# A nanobody against the helical face of a grass disease resistance domain

The target was a disease resistance N-terminal domain-containing protein from the grasses (Poaceae), and the sequence used may represent a single domain of it.

Target sequence: MAPVVSASLGTLGPLLVKLTAFLAGECGCLKGVRREIRSLKSELTSMHAAVQKYTMLVDPDVEVKACISLVRELAYDIEDCVDKFIHQLGSGGRHGSFMDFFRKTAHRLKTLGSRRGITTKLMI

Starting nanobody (VHH): QVQLVESGGGLVQAGGSLRLSCAASGSIFSIIISGWYRQAPGKQRELVAAITSDGSTEYADSVKGRFTISRGNAKNTVYLQMNSLSVEDTAVYYCAAEILLDGGYYYDYDDDAYWGQGTQVTVSS

Predicted starting complex, target first:
């Protein structure tokens, strides 16, 4: 298994369970961003599935490894942003910049996956 | 075409333990995320625990330290070990999973979670 694959799964997994728990909560403070976070989680789940395929089937070429590395970097940024968002919930701050980040990042993940052919339907 | 079947529920005295099992069957390549949810009468369904295929876990604050989610050696099985049970843990427990399907020539991811039918856990004082 290529190191970038194991490293990316090790970053994506914890983020996915955090987002799953976050979305399962009934906090009204999520109003207005819940939809964006759900969309982001869906794209991350699809990407986790795509990356996990490379643990089982084929060692990825350099272009796919670069894409997987970018997904890992985005996952770090997402986790940092989510942590800041959760911290600010107690202060009653604005959510506009968080909504923009979540929406844009979901789009970036979808675009990345589509260009590399690694989302929703994976070739065997 | 995927089916999730829960087992292991029942009646237990406060302070006791139960182990829930969830078996998934069908054309499954991988269970990406799975978890246990519970719903008590008159309450909304809540997440109890979740686990990813890489072993990452998350727990509701109310169950941390008492409950443990794990994956079985049979890759399509998820367990919930529930220790130090109290009457507040009484609920119907549901297994849910997000699954990468094995479609022959393709692996397919379905955004919708698959759900089991639920198993009753009742904790008596």
């Amino acid at each position: 298994m290529a190191p970038v694959v194991s490293a990316s799964l090790g970053t994506l997994g914890p983020l996915l369970v955090k987002l799953t728990a976050f979305l399962a909560g009934e906090c009204g403070c999520l109003k207005g961003v819940r939809r964006e976070i759900r969309s982001l989680k869906s794209e991350l789940t699809s990407m986790h599935a795509a990356v996990q395929k490379y643990t089982m089937l084929v060692d990825p070429d350099v272009e796919v490894k670069a894409c997987i590395s970018l997904v890992r970097e985005l996952a770090y940024d997402i986790e940092d942003c989510v942590d800041k968002f959760i911290h600010q919930l107690g202060s009653g701050g604005r959510h506009g910049s968080f909504m923009d980040f979540f929406r844009k990042t979901a789009h970036r993940l979808k675009t990345l996956g589509s260009r590399r052919g690694i989302t929703t339907k994976l070739m065997i | 075409q995927v089916q999730l079947v829960e087992s292991g529920g029942g009646l237990v005295q406060a302070g006791g333990s139960l182990r829930l099992s969830c078996a998934a069957s069908g054309s499954i390549f991988s269970i990406i995320i799975s978890g246990w949810y519970r719903q008590a009468p008159g309450k909304q369904r809540e997440l109890v625990a979740a686990i990813t295929s890489d072993g990452s876990t998350e727990y509701a604050d109310s169950v941390k330290g008492r409950f443990t989610i794990s994956r079985g050696n049979a890759k399509n099985t998820v367990y919930l070990q529930m220790n130090s049970l109290s009457v507040e843990d009484t609920a119907v427990y549901y297994c849910a999973a997000e699954i990468l399907l094995d479609g022959g020539y393709y692996y397919d991811y379905d955004d919708d979670a698959y759900w089991g039918q639920g198993t009753q856990v009742t904790v008596s004082s």

The starting design lay across a largely helical surface. On one side, binder I33 in CDR1 rested on target L16, while binder S56 and E58 in CDR2 covered target G13, P14, V17 and A21. The binder's framework residues L47 and Q44 extended this patch to target A24 and E26.

On the other side, binder S53 and D54 formed hydrogen bonds with target Q52 and H48, and binder I32 lay against target T45 and A49. CDR3 supplied a salt bridge from E98 to target K41, a hydrogen bond from D111 to target S42, and contacts from L100, Y107 and Y109 to target A49, K53 and T45, respectively.

All structures and outcomes here were computed, with each verdict resting on a structure prediction model's interface score and not on an experiment. Each mutant was made from, and compared with, the best design so far, called the template.

## 1. I33Q, A50M, G104M and D108Y

Predicted affinity decreased sharply. In the template, binder I33 had rested on target L16, and binder A50 had grazed target V17 and T20. A polar glutamine and a long methionine may have suited this mostly nonpolar patch poorly. The mutant could not be placed reliably, however, and none of its mutations could be singled out.

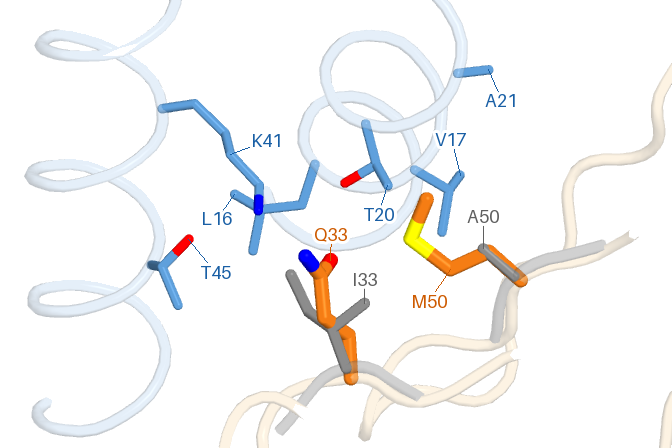
I33Q and A50M laid onto the template's pose near target L16, V17 and T20, with old side chains gray, new ones orange and target residues blue. Throughout, dashed lines are the polar contacts of just the one model drawn; the text goes by what most predictions agree on, which may be fewer bonds.

## 2. E58W

This mutant was a better predicted binder and became the template. Tryptophan covered the same target residues as glutamate had, V17 and A21. Neither side chain can pair with a carboxylate, so a broad aromatic ring was probably the better chemical match. Elsewhere, binder Y105 gained a contact with target M123.

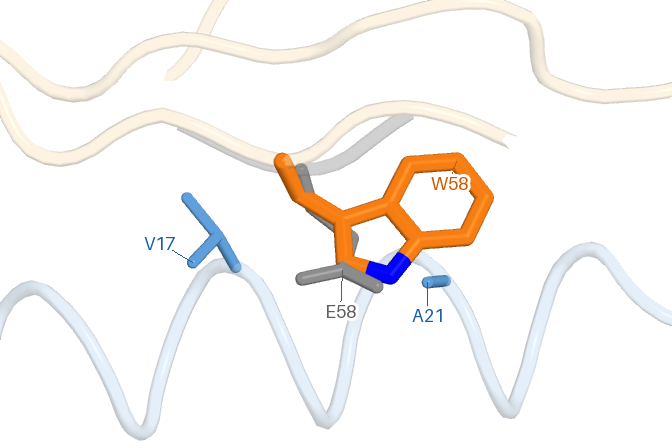
E58W beside target V17 and A21.

## 3. S30R and Y106E

Predicted affinity increased, and both mutations were carried forward. Binder S30 had lacked a steady partner, whereas the longer arginine formed a hydrogen bond with the backbone of target A49, despite the nearby positive charge of target K53. Binder S53 also gained a backbone hydrogen bond to target Q52, while the contact with target M123 was lost. Binder position 106 had no steady contact before or after, making arginine the likelier contributor, although it was not tested alone.

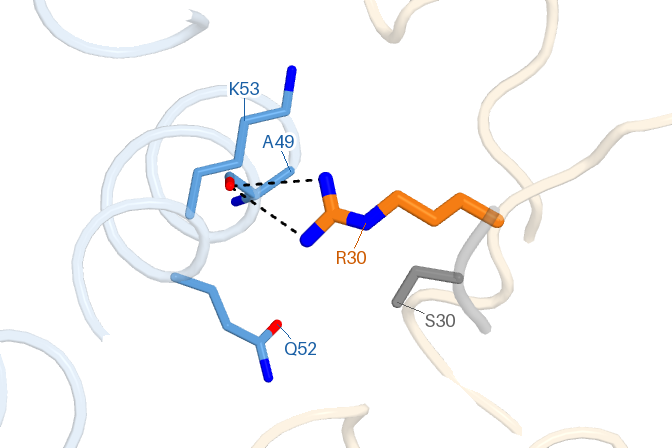
S30R near target A49, Q52 and K53.

## 4. Y105S

The score was essentially unchanged, and the template was retained. Neither tyrosine nor serine at binder position 105 engaged the target steadily, which probably explained why the ring was dispensable.

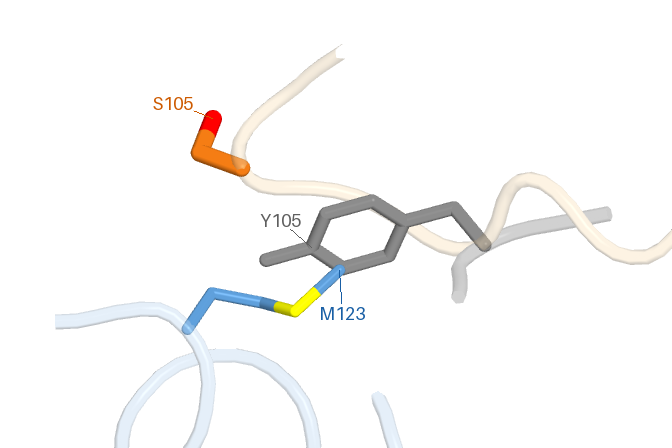
Y105S near target M123, with the old binder laid onto the new pose.

## 5. D54T, Y105S, Y107E and D108K

The combination was superior by the score, and all four mutations entered the template. Binder T54 kept the hydrogen bond and packing that aspartate had made with target H48, and added packing against target L9 and Q52, plausibly helped by its methyl group. Binder Y107 had by now only brushed target S46 and T119, and its replacement, glutamate, formed a salt bridge with target K53.

Binder S105 merely grazed target K121, and binder K108 had no steady partner. The contacts thus pointed to binder positions 54 and 107 without separating their contributions.

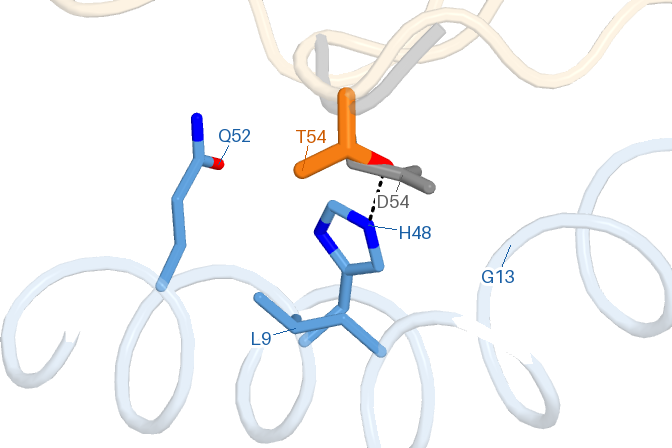
D54T among target L9, G13, H48 and Q52.

## 6. E106K

Predicted affinity stayed about level, so the mutation was not kept. Binder E106 had only skimmed target K121, and lysine found no steady partner, suggesting that charge mattered little here. The hydrogen bond from binder R30 to the backbone of target A49 also disappeared without evident cost.

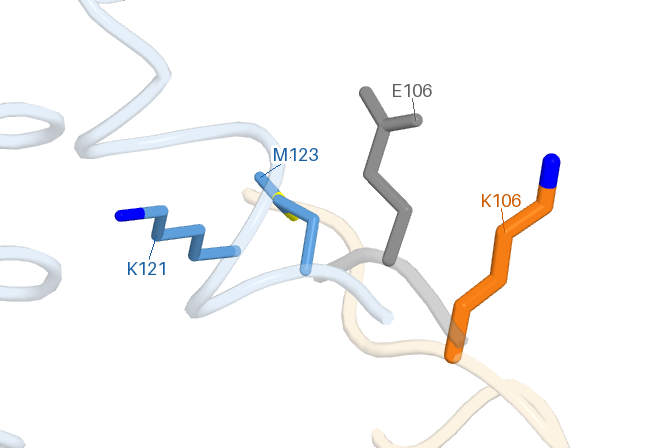
E106K near target K121 and M123.

## 7. R30G, I32T, S53W and Y109F

The result was a much poorer predicted binder. Glycine gave up the contacts of binder R30, and the smaller binder T32 scarcely reached target T45 and A49. Binder W53 lay against target H48 and Q52 but lacked serine's hydrogen bond, while binder F109 met target S46 in place of S42 and T45.

The pose shifted, and binder T54 lost its hold on target L9 and H48. The bulky tryptophan may have displaced its neighbour, though the other mutations could also have contributed.

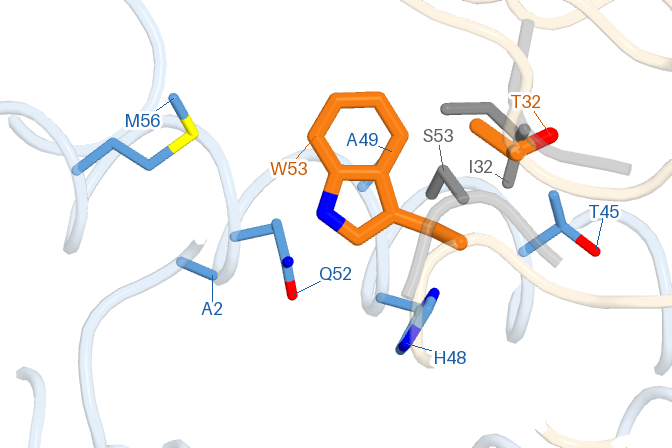
S53W and I32T near target T45, H48, A49 and Q52.

## 8. R30S, T54S, L100A and D102Y

This mutant scored on a par with the template and did not replace it. Binder S30 lost arginine's contacts, and binder A100 barely reached target A49. Binder S54 gave up threonine's packing but preserved the hydrogen bond to target H48. New contacts from binder Y102 to target K53 and from binder I32 to target H48 may have offset these losses. In this setting, at least, binder R30 was replaceable.

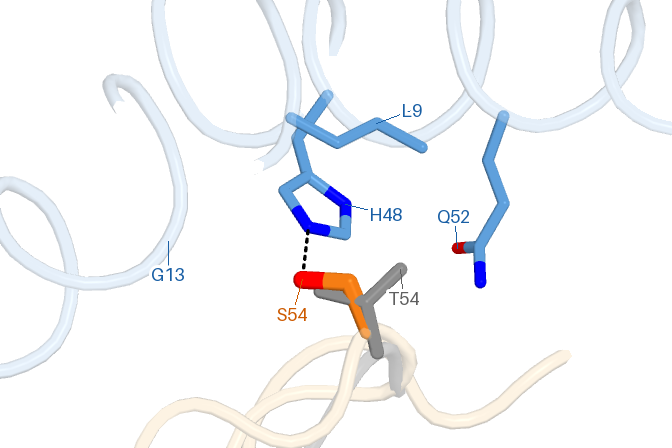
T54S among target L9, G13, H48 and Q52.

## 9. T54D, S56R, E98L and E106G

A large decrease in predicted affinity followed. No dependable pose emerged, leaving the template's contacts as the only guide. Leucine could not reproduce the salt bridge from binder E98 to target K41. Arginine may also have been too large where binder S56 had fitted against target G13 and P14, since a helical glycine lets a partner approach close to the backbone.

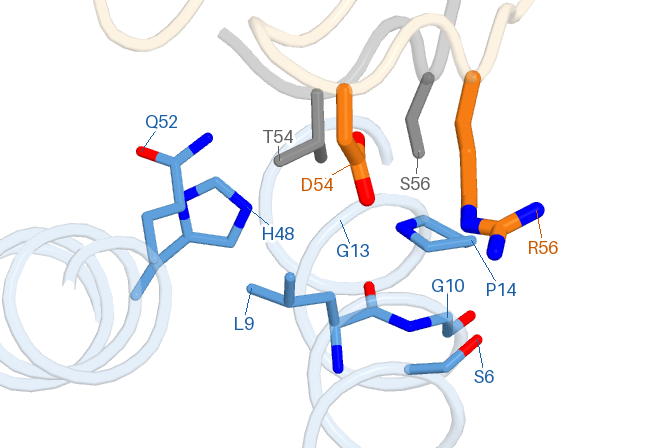
S56R and T54D near target L9, G13, P14 and H48.

## 10. I33Y and E107V

The pair proved far inferior by the score, and its binding mode was uncertain. Valine removed the charge with which binder E107 had paired with target K53, while tyrosine put a large ring where binder I33 had met target L16. Lost charge pairing, crowding or both could have been responsible.

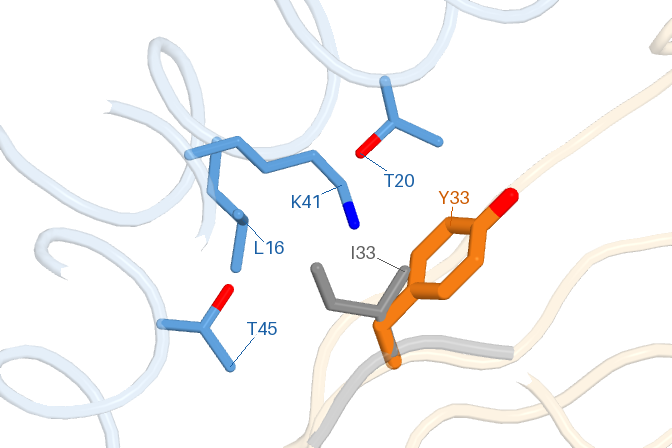
I33Y near target L16, T20, K41 and T45.

## 11. R30K, A50P, S53G and G104A

Predicted affinity decreased steeply. Binder K30 retained a positive charge but lost arginine's contacts with target A49 and K53, and binder G53 lost serine's hydrogen bond to target Q52. Binder P50 gained packing against target V17 and T20, while binder position 104 remained unengaged. Besides the missing hydrogen bonds, proline and glycine may have altered the backbone preferences of CDR2.

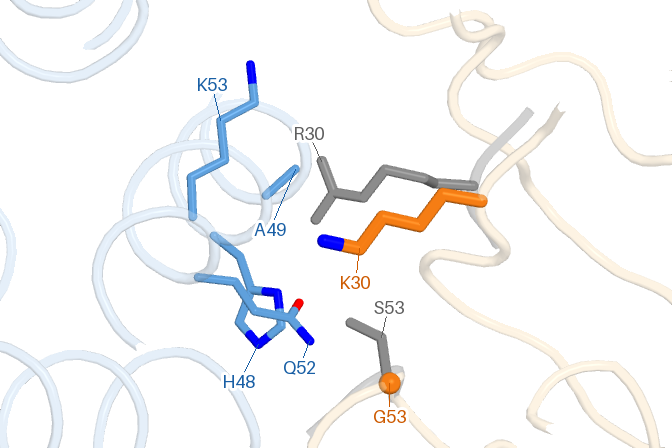
R30K and S53G near target H48, A49, Q52 and K53.

## 12. R30S, T54D, W58E and E98D

This was a far poorer predicted binder than the template. Three mutations restored starting residues: binder S30 lost target A49 and K53, binder D54 held only target H48, and binder E58 held only target V17. The shorter binder D98 still paired with target K41.

Elsewhere, binder E107 lost its salt bridge and binder L47 left target T20 and A24, although binder Y37 and A50 gained contacts. Undoing earlier gains plausibly contributed, particularly at binder position 58, where tryptophan had helped on its own.

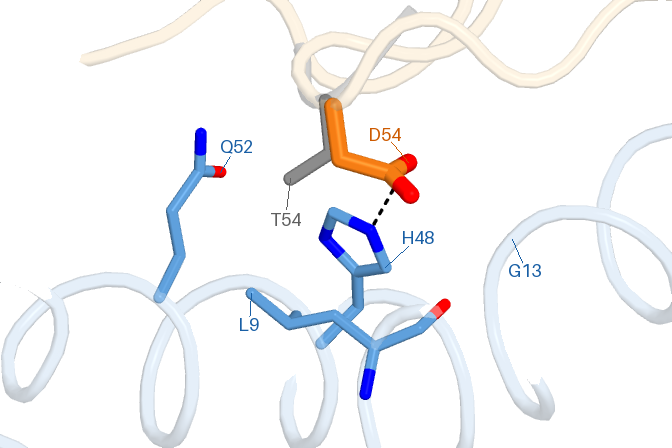
T54D among target L9, G13, H48 and Q52.

## 13. R30G, A50D, G104D and D111R

By the score, the mutant was greatly inferior, and it had no reliable placement on the target. Binder D111 had formed a hydrogen bond with target S42, and arginine there might have been repelled by the neighbouring target K41. Aspartate at binder position 50 would have brought a charge close to nonpolar target V17, and glycine removed the side chain of binder R30. These possible causes could not be separated.

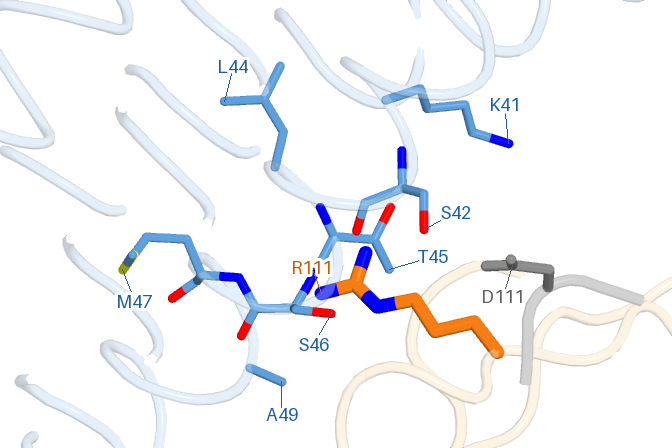
D111R laid onto the template's pose near target K41, S42, T45 and S46.

## 14. I32Y

This single mutation greatly decreased predicted affinity. Tyrosine kept isoleucine's contacts with target T45 and A49, added packing against target H48, and formed hydrogen bonds with that histidine and the backbone of target A49.

Its neighbours fared less well. Binder R30 lost its hydrogen bond, binder I33 left target L16, and binder T54 left target L9. Because the same hydrogen bond had vanished harmlessly in mutant 6, disruption of the two leucine contacts by the larger ring seemed the likelier cause.

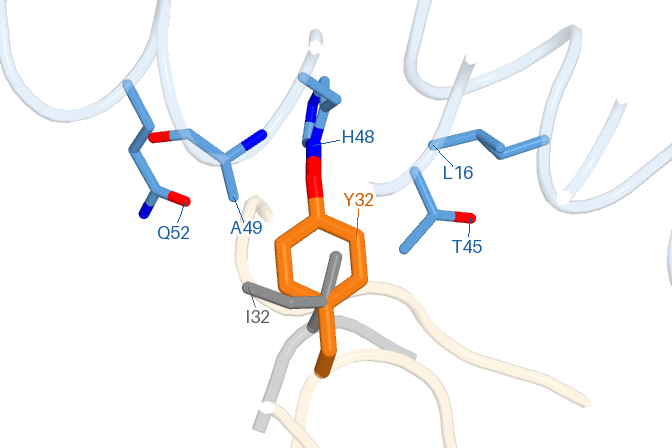
I32Y among target L16, T45, H48, A49 and Q52.

## 15. R30Y and S56M

A much poorer predicted binder resulted, with no trustworthy pose. Tyrosine replaced the arginine that had lain against target A49 and K53, and methionine lengthened the side chain facing target G13 and P14. As in mutant 9, crowding at binder position 56 was plausible but was not tested alone.

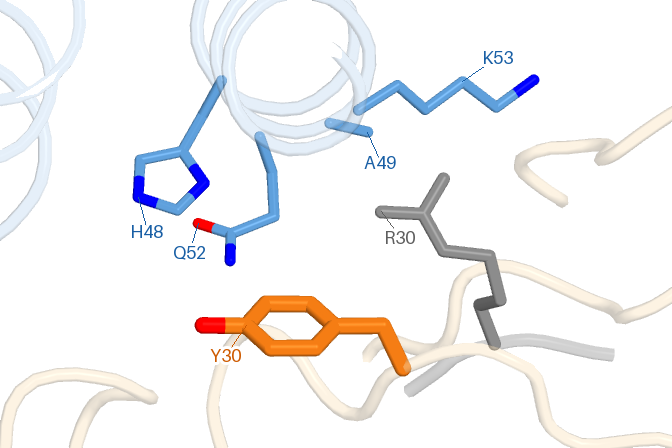
R30Y near target H48, A49, Q52 and K53.

## 16. A50V

There was no appreciable change in predicted affinity, and the template stood. Valine packed against target V17 and T20, where alanine had only grazed the former, but binder T52 lost its contact with target G13. The gain and loss may have cancelled.

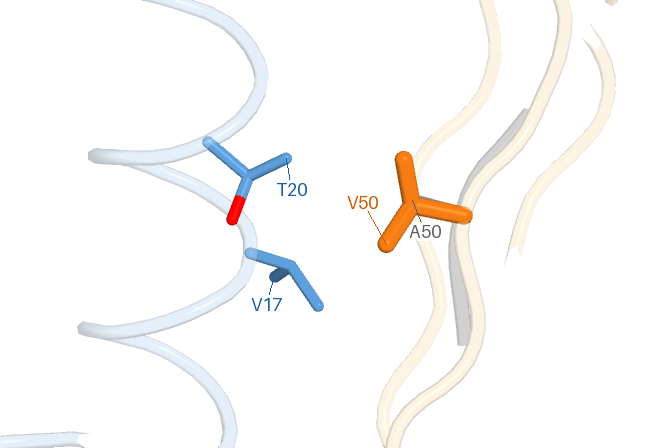
A50V beside target V17 and T20.

## 17. I33M

The mutant was inferior by the score and was not kept. Methionine reached target V17 and T20 as well as L16, while binder R30 exchanged its hydrogen bond to target A49 for packing against target Q52. These contacts did not clearly explain the decline, though a flexible methionine may have fitted less snugly than the branched isoleucine.

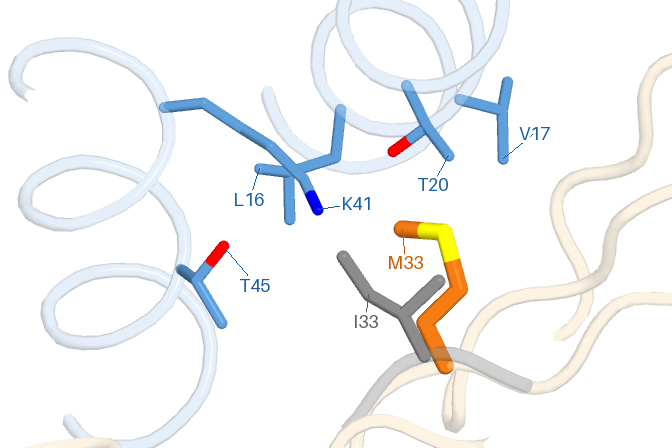
I33M near target L16, V17 and T20.

## The final design

The best design overall was mutant 5, a far better predicted binder than the starting nanobody, with a confidently modelled interface. It carried S30R, D54T, E58W, Y105S, Y106E, Y107E and D108K.

Final sequence: QVQLVESGGGLVQAGGSLRLSCAASGSIFRIIISGWYRQAPGKQRELVAAITSTGSTWYADSVKGRFTISRGNAKNTVYLQMNSLSVEDTAVYYCAAEILLDGGSEEKYDDDAYWGQGTQVTVSS

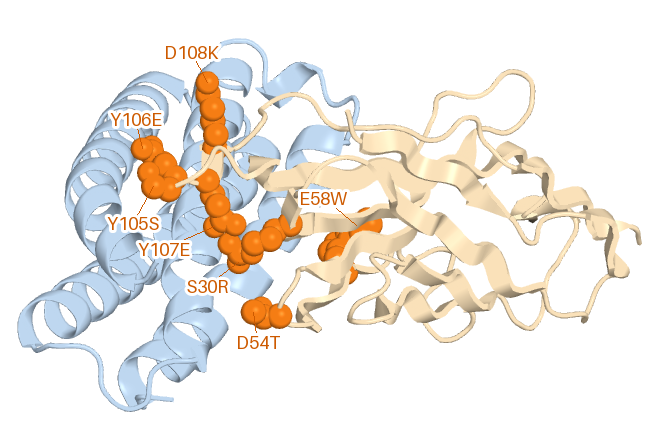
The whole final complex, with the target pale blue, the binder pale orange and side chains that differ from the start as orange spheres.

## What the target wanted from a binder

Along the target helix from G13 to A24, the predictions favored nonpolar surface matched to the available space. The clearest cases were binder W58 over target V17 and A21, and the branched binder I33 against target L16. A small residue, serine, appeared suited to binder position 56, while position 50 accepted alanine or valine.

From target K41 to K53, the predictions favored compact packing surrounded by polar partners. Binder I32 covered target T45 and A49, and small hydroxyl residues at binder positions 53 and 54 bonded to target Q52 and H48. The acidic binder residues E98, E107 and D111 met target K41, K53 and S42. Binder R30 appeared useful but was replaceable in one combination. Support for these polar positions came from combined mutations and was therefore less direct. Binder positions 105 and 106 tolerated the single changes tried.

The predictions disfavored tyrosine at binder position 32 and methionine at 33, even though each touched more of the target. More tentatively, they argued against bulk at binder positions 53 and 56, charge at 50, and removal of the acidic contacts in CDR3. Added contacts were most promising when their chemistry matched the target and the neighbouring packing survived.